# Designing a minibinder against an HK97 gp10 family phage protein

The target is an HK97 gp10 family phage protein from Ruminococcus.

Target sequence: MKSVEIDVSKLAKQVADDLKEYSEETAKIVDGCIDEVADQCVEKLKTTSPRRTGKYAESWKAETVYAKSGNKRVIVRNKKYYYLTHLLEYGHAKKGGKGRVKAFVHIKPVEEYAQKALPELIETRLKK

Starting binder: MSLRARLEARARRLYRRALRARGDDMSFEQFLAAFFRILESSFVTIERRPDPRFGDILEITVNRRFDEESPGMKELIQLARLLELPPQ

Co-folded model of the target and the binder:
Amino acid sequence: MKSVEIDVSKLAKQVADDLKEYSEETAKIVDGCIDEVADQCVEKLKTTSPRRTGKYAESWKAETVYAKSGNKRVIVRNKKYYYLTHLLEYGHAKKGGKGRVKAFVHIKPVEEYAQKALPELIETRLKK
Amino acid sequence: MSLRARLEARARRLYRRALRARGDDMSFEQFLAAFFRILESSFVTIERRPDPRFGDILEITVNRRFDEESPGMKELIQLARLLELPPQ
């Protein structure tokens, strides 16, 4: 008699609660994937960067700018030598106007790696 | 049983008891596909970007279509509530 009405209402609430729990769980998974790939980018930049003393190559760092419910922005930057990154990646005019220093492309291959790796990792981790 | 499997099982029971009774033409497969498509959608952007404070950076941005306050979550909750209505 009344159990059918109560049963449907309870079931709908259970689905809504499960949706919320699933959303929270998947947000944590996505958050972790972002951090994992960002750390990989830092490590790869240590190997792709130009080296003389190694100080530039070792100064890469990942920093979270914003994180909420799986929406997240992370930047990977050269903390100490940020002013060199553009000049190295794209090249620059030599002092005194005597030609140009060639580009040393080191960020682009890491960007390309991450563009492939992050979507694949998220997909893989969400399937579990 | 995984959370996903539990959610699927409860969604199937809800579909059987309420959605068919309302005369809705949506198949269970269509319901389930829309359900998880919204829940699991992510928009990923990775790009190099000049920044006046930080130099050239690698920026990693993920925006999920679905979170607790997103239109997708509200849509799914509204759908669940509509399924509580009595049969036509």
């Amino acid at each position: 008699m009344k159990s059918v009405e109560i049963d449907v209402s309870k079931l709908a609430k259970q689905v809504a609660d499960d949706l919320k729990e699933y959303s929270e769980e998947t947000a944590k998974i996505v958050d972790g994937c972002i951090d994992e790939v960002a750390d990989q980018c830092v490590e790869k930049l240590k190997t792709t960067s130009p080296r003389r003393t190694g100080k530039y190559a070792e100064s890469w760092k990942a920093e979270t700018v914003y994180a909420k419910s799986g929406n997240k922005r992370v930047i990977v930057r050269n903390k100490k030598y940020y002013y060199l990154t553009h000049l190295l990646e794209y090249g620059h005019a030599k002092k005194g106007g005597k030609g140009r220093v060639k580009a040393f492309v080191h960020i682009k291959p890491v960007e390309e790696y991450a563009q492939k790796a992050l979507p694949e990792l998220i997909e893989t981790r969400l399937k579990k | 049983m995984s959370l996903r499997a539990r959610l699927e099982a409860r969604a199937r029971r809800l579909y059987r008891r309420a959605l068919r009774a309302r005369g809705d033409d949506m198949s269970f497969e269509q319901f389930l596909a829309a359900f998880f498509r919204i829940l699991e959608s992510s928009f990923v952007t990775i790009e190099r970007r000049p920044d006046p404070r930080f130099g050239d950076i690698l920026e990693i941005t993920v925006n999920r279509r679905f979170d607790e306050e997103s239109p997708g979550m509200k849509e799914l909750i509204q759908l669940a509530r509509l399924l509580e209505l009595p049969p036509q």

All structures and binding effects here are computed predictions, not measurements.

## R64Y

How does R64Y fare against the current lead, the starting binder?

Result: It is predicted to fare worse. Arginine in this binder loop hydrogen-bonds to target T26 and N71. Tyrosine gives up those bonds and lies against target A27, V30 and D31, apparently a poor trade.

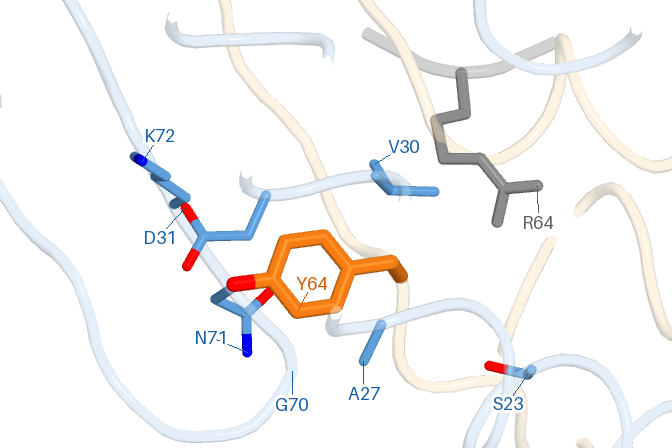
R64Y near target A27, V30 and D31, with the old side chain gray, the new orange and the target blue. In every panel, a dashed line is a polar contact in that particular model; the text goes by what most predictions agree on, which may be fewer bonds.

## E59N

How is binding affected by E59N?

Result: Hardly at all, as modelled. On the binder's second strand, a salt bridge to target R73 becomes a hydrogen bond, which seems to suffice.

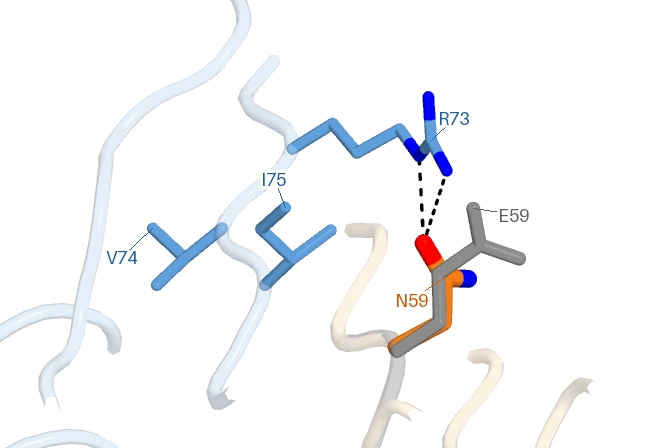
E59N beside target R73.

## L3E

Is binding stronger or weaker with L3E?

Result: Much weaker, by prediction. Leucine in the binder's first helix rests against target E21, Y22 and E25. Glutamate yields no reliable pose, plausibly because it brings negative charge to an acidic patch.

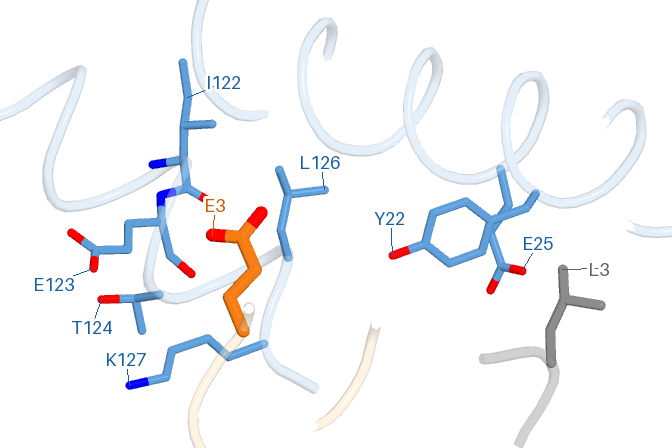
L3E, overlaid on the earlier pose, near target Y22 and E25.

## I46R

Is I46R at least as good as the current lead?

Result: No, it is predicted to fall far short. Isoleucine on the binder's first strand nestles against target E111, A114, Q115 and L118. Arginine leaves the pose uncertain and is probably too long and polar for this spot.

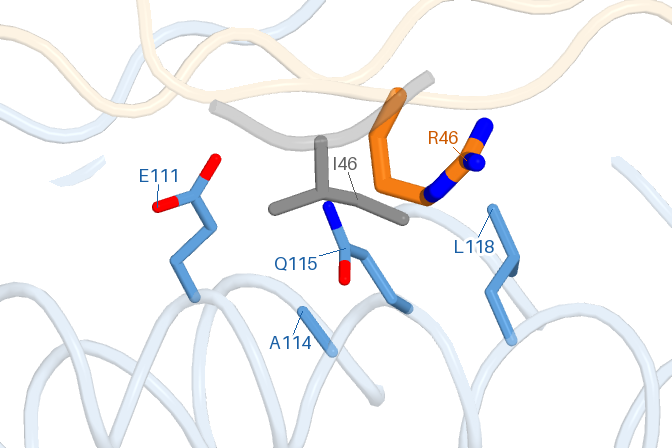
I46R near target A114, Q115 and L118.

## L58A

What happens to binding with L58A?

Result: It likely goes down. Leucine on the binder's second strand contacts target C41, V110 and E111 and pairs its backbone with V76. Alanine loses all this as the pose shifts toward target T85 and H86, suggesting that leucine anchors the strand.

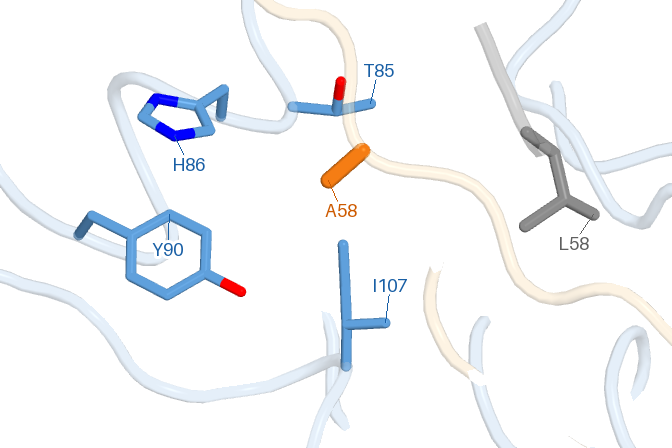
L58A near target T85 and H86, with the old binder overlaid on the new pose.

## R4F + R48K

How does R4F + R48K compare with the current lead?

Result: About equally, in the prediction. Phenylalanine in the first helix only grazes target Y22, where arginine sat snugly. Lysine on the first strand keeps the salt bridge to target E89 but loses the one to E111.

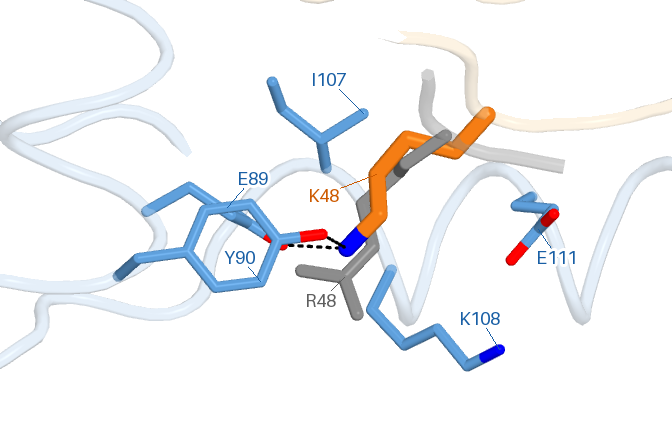
R48K near target E89, Y90 and E111.

## E69Q

How does E69Q affect binding?

Result: No real effect is predicted. Neither side chain in this binder loop makes lasting contact with the target.

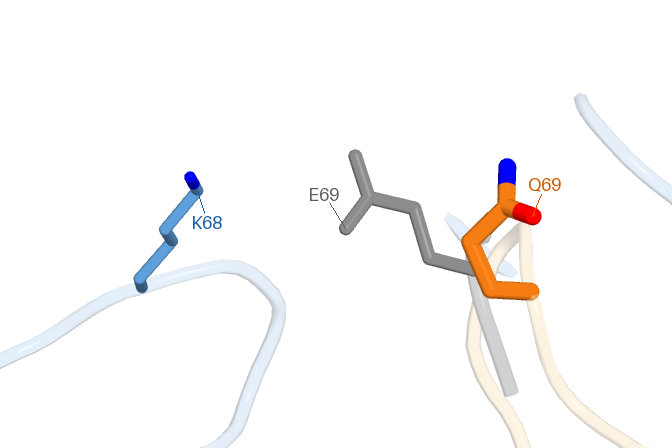
E69Q near target K68.

## F35W

Does F35W make binding stronger or weaker?

Result: Neither; it is computed to be about equal. Phenylalanine in the binder's second helix touches target L19 and tryptophan does not, so that contact appears dispensable.

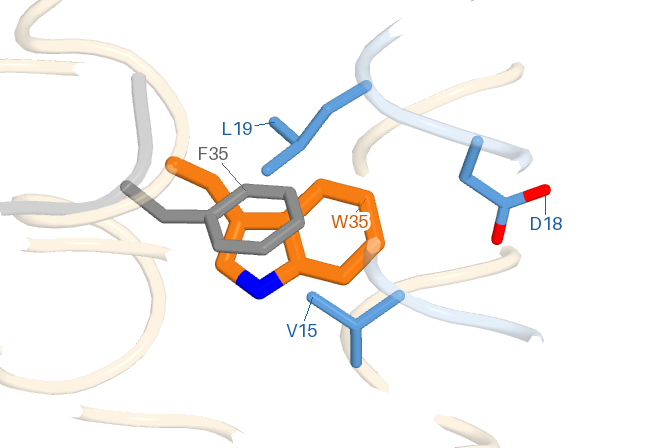
F35W near target V15, D18 and L19.

## E40A

Does E40A meet the bar set by the current lead?

Result: Yes, and it is predicted to surpass it. Glutamate in the second helix hydrogen-bonds to target Y22. With alanine the pose shifts, bringing this position against target P119, I122 and E123, while binder R4 reaches target K127. A small, uncharged side chain probably permits this close approach to an acidic helix. E40A is carried forward.

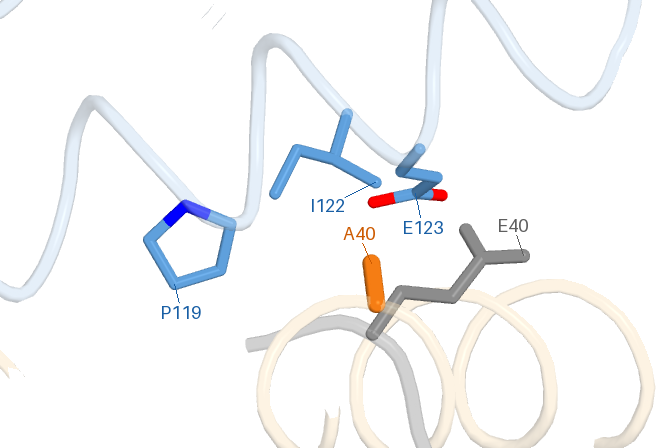
E40A beside target P119, I122 and E123, with the old binder overlaid on the new pose.

## A18L + R37D

What happens to binding with A18L + R37D?

Result: It likely drops sharply. Position 18 in the first helix loses a faint contact with target V4, and position 37 in the second loses contact with target E123. Aspartate may be repelled by that glutamate, but the two replacements are not tested separately.

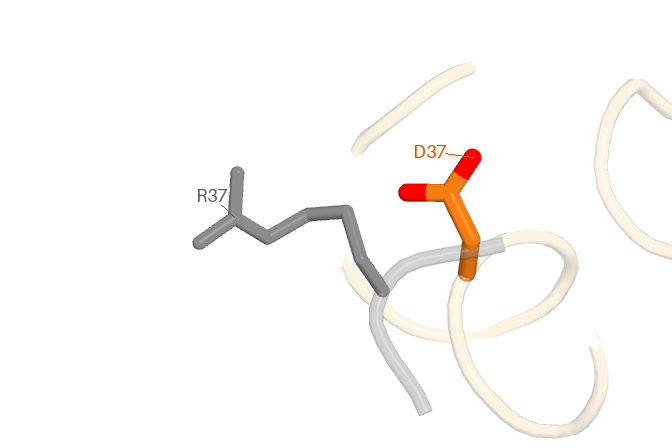
R37D, with the old binder overlaid on the new pose and no target residue near enough to draw.

## V44Y

How does V44Y fare against the current lead?

Result: It is expected to fare about equally. On the first strand, tyrosine keeps valine's contacts with target L118 and I122 and trades I34 for P119. This nonpolar patch seems to accept either size.

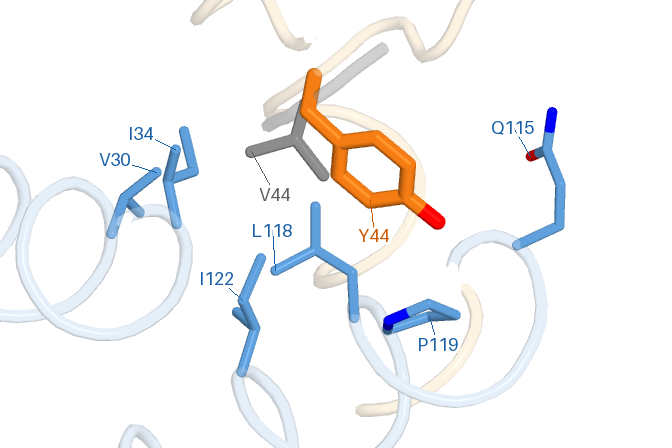
V44Y among target I34, L118, P119 and I122.

## L58F

How is binding affected by L58F?

Result: Negatively, as modelled. Phenylalanine keeps leucine's contacts and adds packing against target V76, but binder R48, I60 and T61 each lose a contact. Since alanine also does worse, the pocket appears to suit leucine's size.

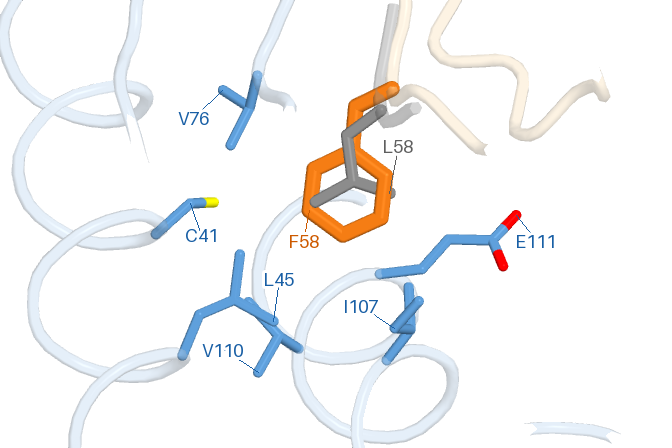
L58F among target C41, V76, I107 and V110.

## R10E + R64E

Is binding stronger or weaker with R10E + R64E?

Result: Neither; the prediction is about level. In the first helix, E10 loses arginine's bonds to target Q14 and D18 and faces D18 with like charge. In the loop, E64 loses hydrogen bonds to the backbone of target S69 and G70. The contacts do not explain why this costs so little.

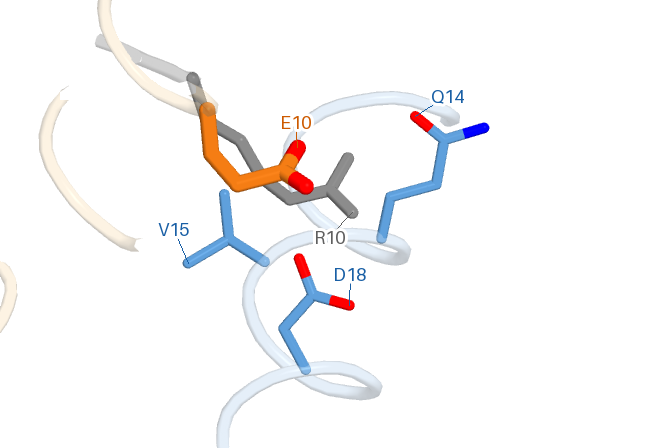
R10E near target Q14 and D18.

## R13A + V62A

Is R13A + V62A at least as good as the current lead?

Result: Yes, it is predicted to do better. Position 13 in the first helix has no stable target contact before or after. On the second strand, A62 keeps valine's backbone pairing with target K72, and nearby binder R64 gains a salt bridge to target D31. That bridge may help, though neither replacement can be credited alone. Both are carried forward.

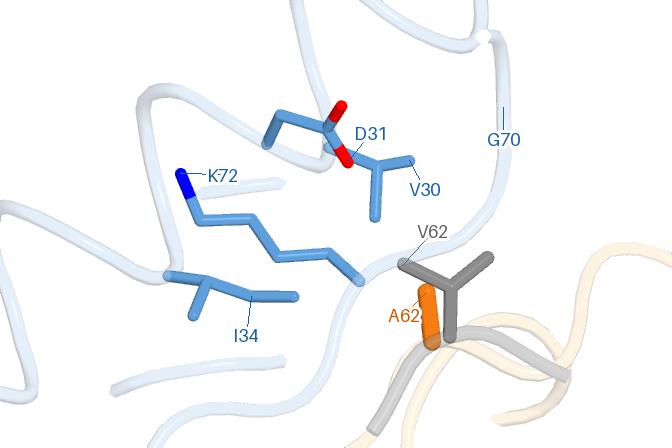
V62A near target D31, I34 and K72.

## R48E

What happens to binding with R48E?

Result: It likely stays put. Salt bridges to target E89 and E111 give way to like-charge pairings. A hydrogen bond to target Y90 and relief from repulsion by target K108 may compensate, and the backbone bond to E111 survives.

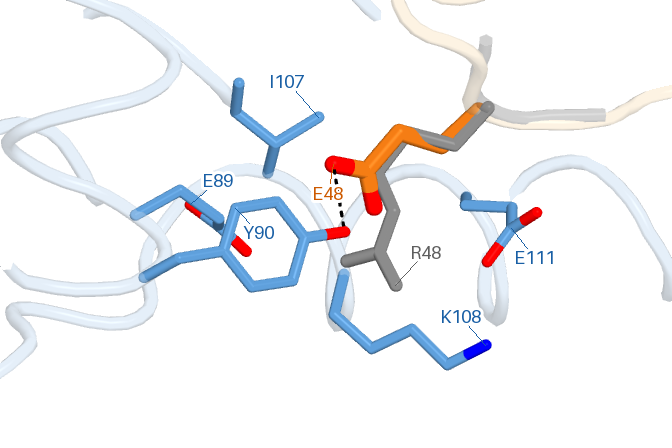
R48E near target E89, Y90, K108 and E111.

## R4Y

How does R4Y compare with the current lead?

Result: It is predicted to fare better. Both side chains lie against target L126 and K127, though tyrosine loses a hydrogen bond to the K127 backbone. A neutral ring may suit this leucine and lysine better than a positive charge does; the earlier phenylalanine faced target Y22 in a different pose. R4Y is carried forward.

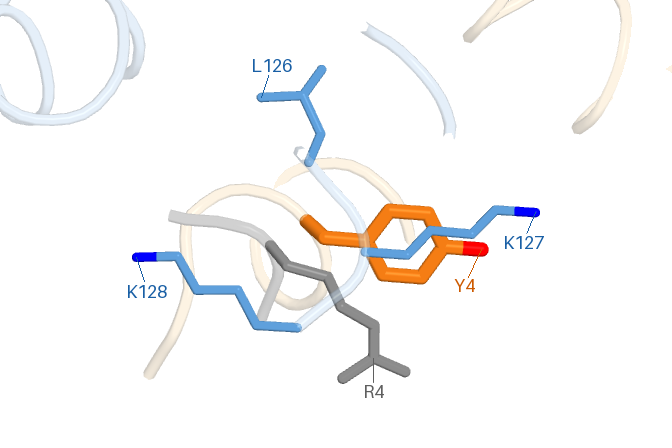
R4Y beside target L126 and K127.

## R48E + A80D

How does R48E + A80D affect binding?

Result: Very negatively, by prediction. E48 makes the same contacts as before. In the third helix, A80 skims target I6, V8 and L11, whereas aspartate presses against L11 and hydrogen-bonds to S9. Because R48E alone is neutral in the previous lead, the likely cause is aspartate's charge on this nonpolar patch.

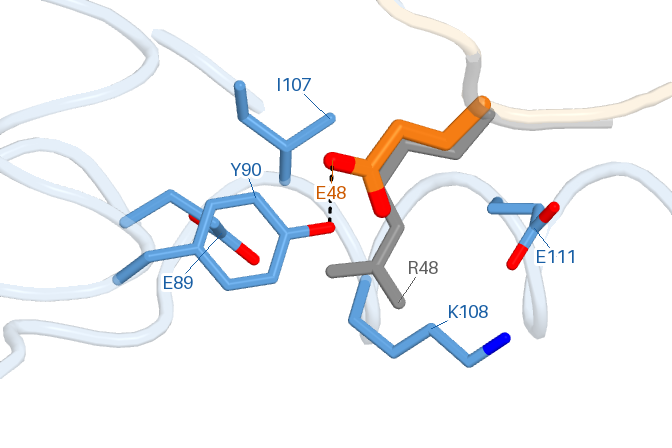
R48E near target E89, Y90 and E111.

## F36M

Does F36M make binding stronger or weaker?

Result: Weaker, as computed. Both side chains touch target E123 from the second helix, but with methionine binder M1 and L3 lose target Y22, and binder L7 loses target V15. The rigid ring may help hold the helices in place.

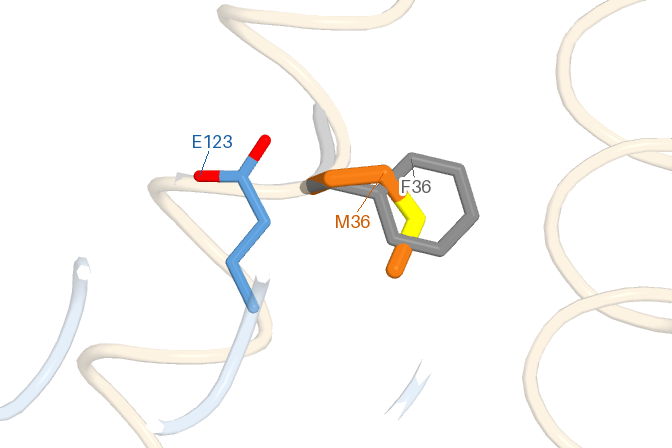
F36M beside target E123.

## What this target wants from a binder

The best design carries R4Y + R13A + E40A + V62A and is predicted to bind far better than the starting binder, with a confidently modelled interface.

Final binder: MSLYARLEARARALYRRALRARGDDMSFEQFLAAFFRILASSFVTIERRPDPRFGDILEITANRRFDEESPGMKELIQLARLLELPPQ

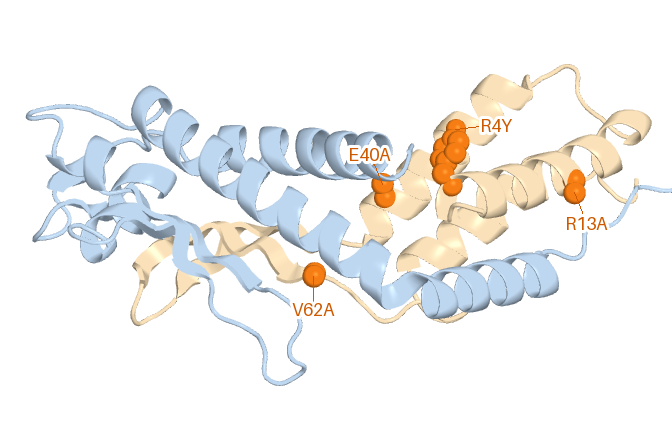
The final complex, target pale blue and binder pale orange, with changed side chains as orange spheres.

The predictions favor a binder strand that pairs, through L58, I60 and A62, with target V76, V74 and K72. They favor medium-sized hydrophobic side chains as anchors: L58 against target C41 and V110, I46 against target A114 and L118, and L3 against target Y22.

Along the target's last helix and tail, they favor a small, neutral residue at binder position 40, phenylalanine at 36 and tyrosine at 4. Alanines at binder 13 and 62 are favored as a pair. Binder positions 35, 44, 48, 59 and 69 tolerate the replacements tried, and the salt bridges at 10, 48 and 59 appear optional.

The predictions disfavor glutamate at binder position 3, arginine at 46, alanine or phenylalanine at 58, methionine at 36 and, in the starting pose, tyrosine at 64. Aspartate at 80 and the A18L + R37D pair also look best avoided.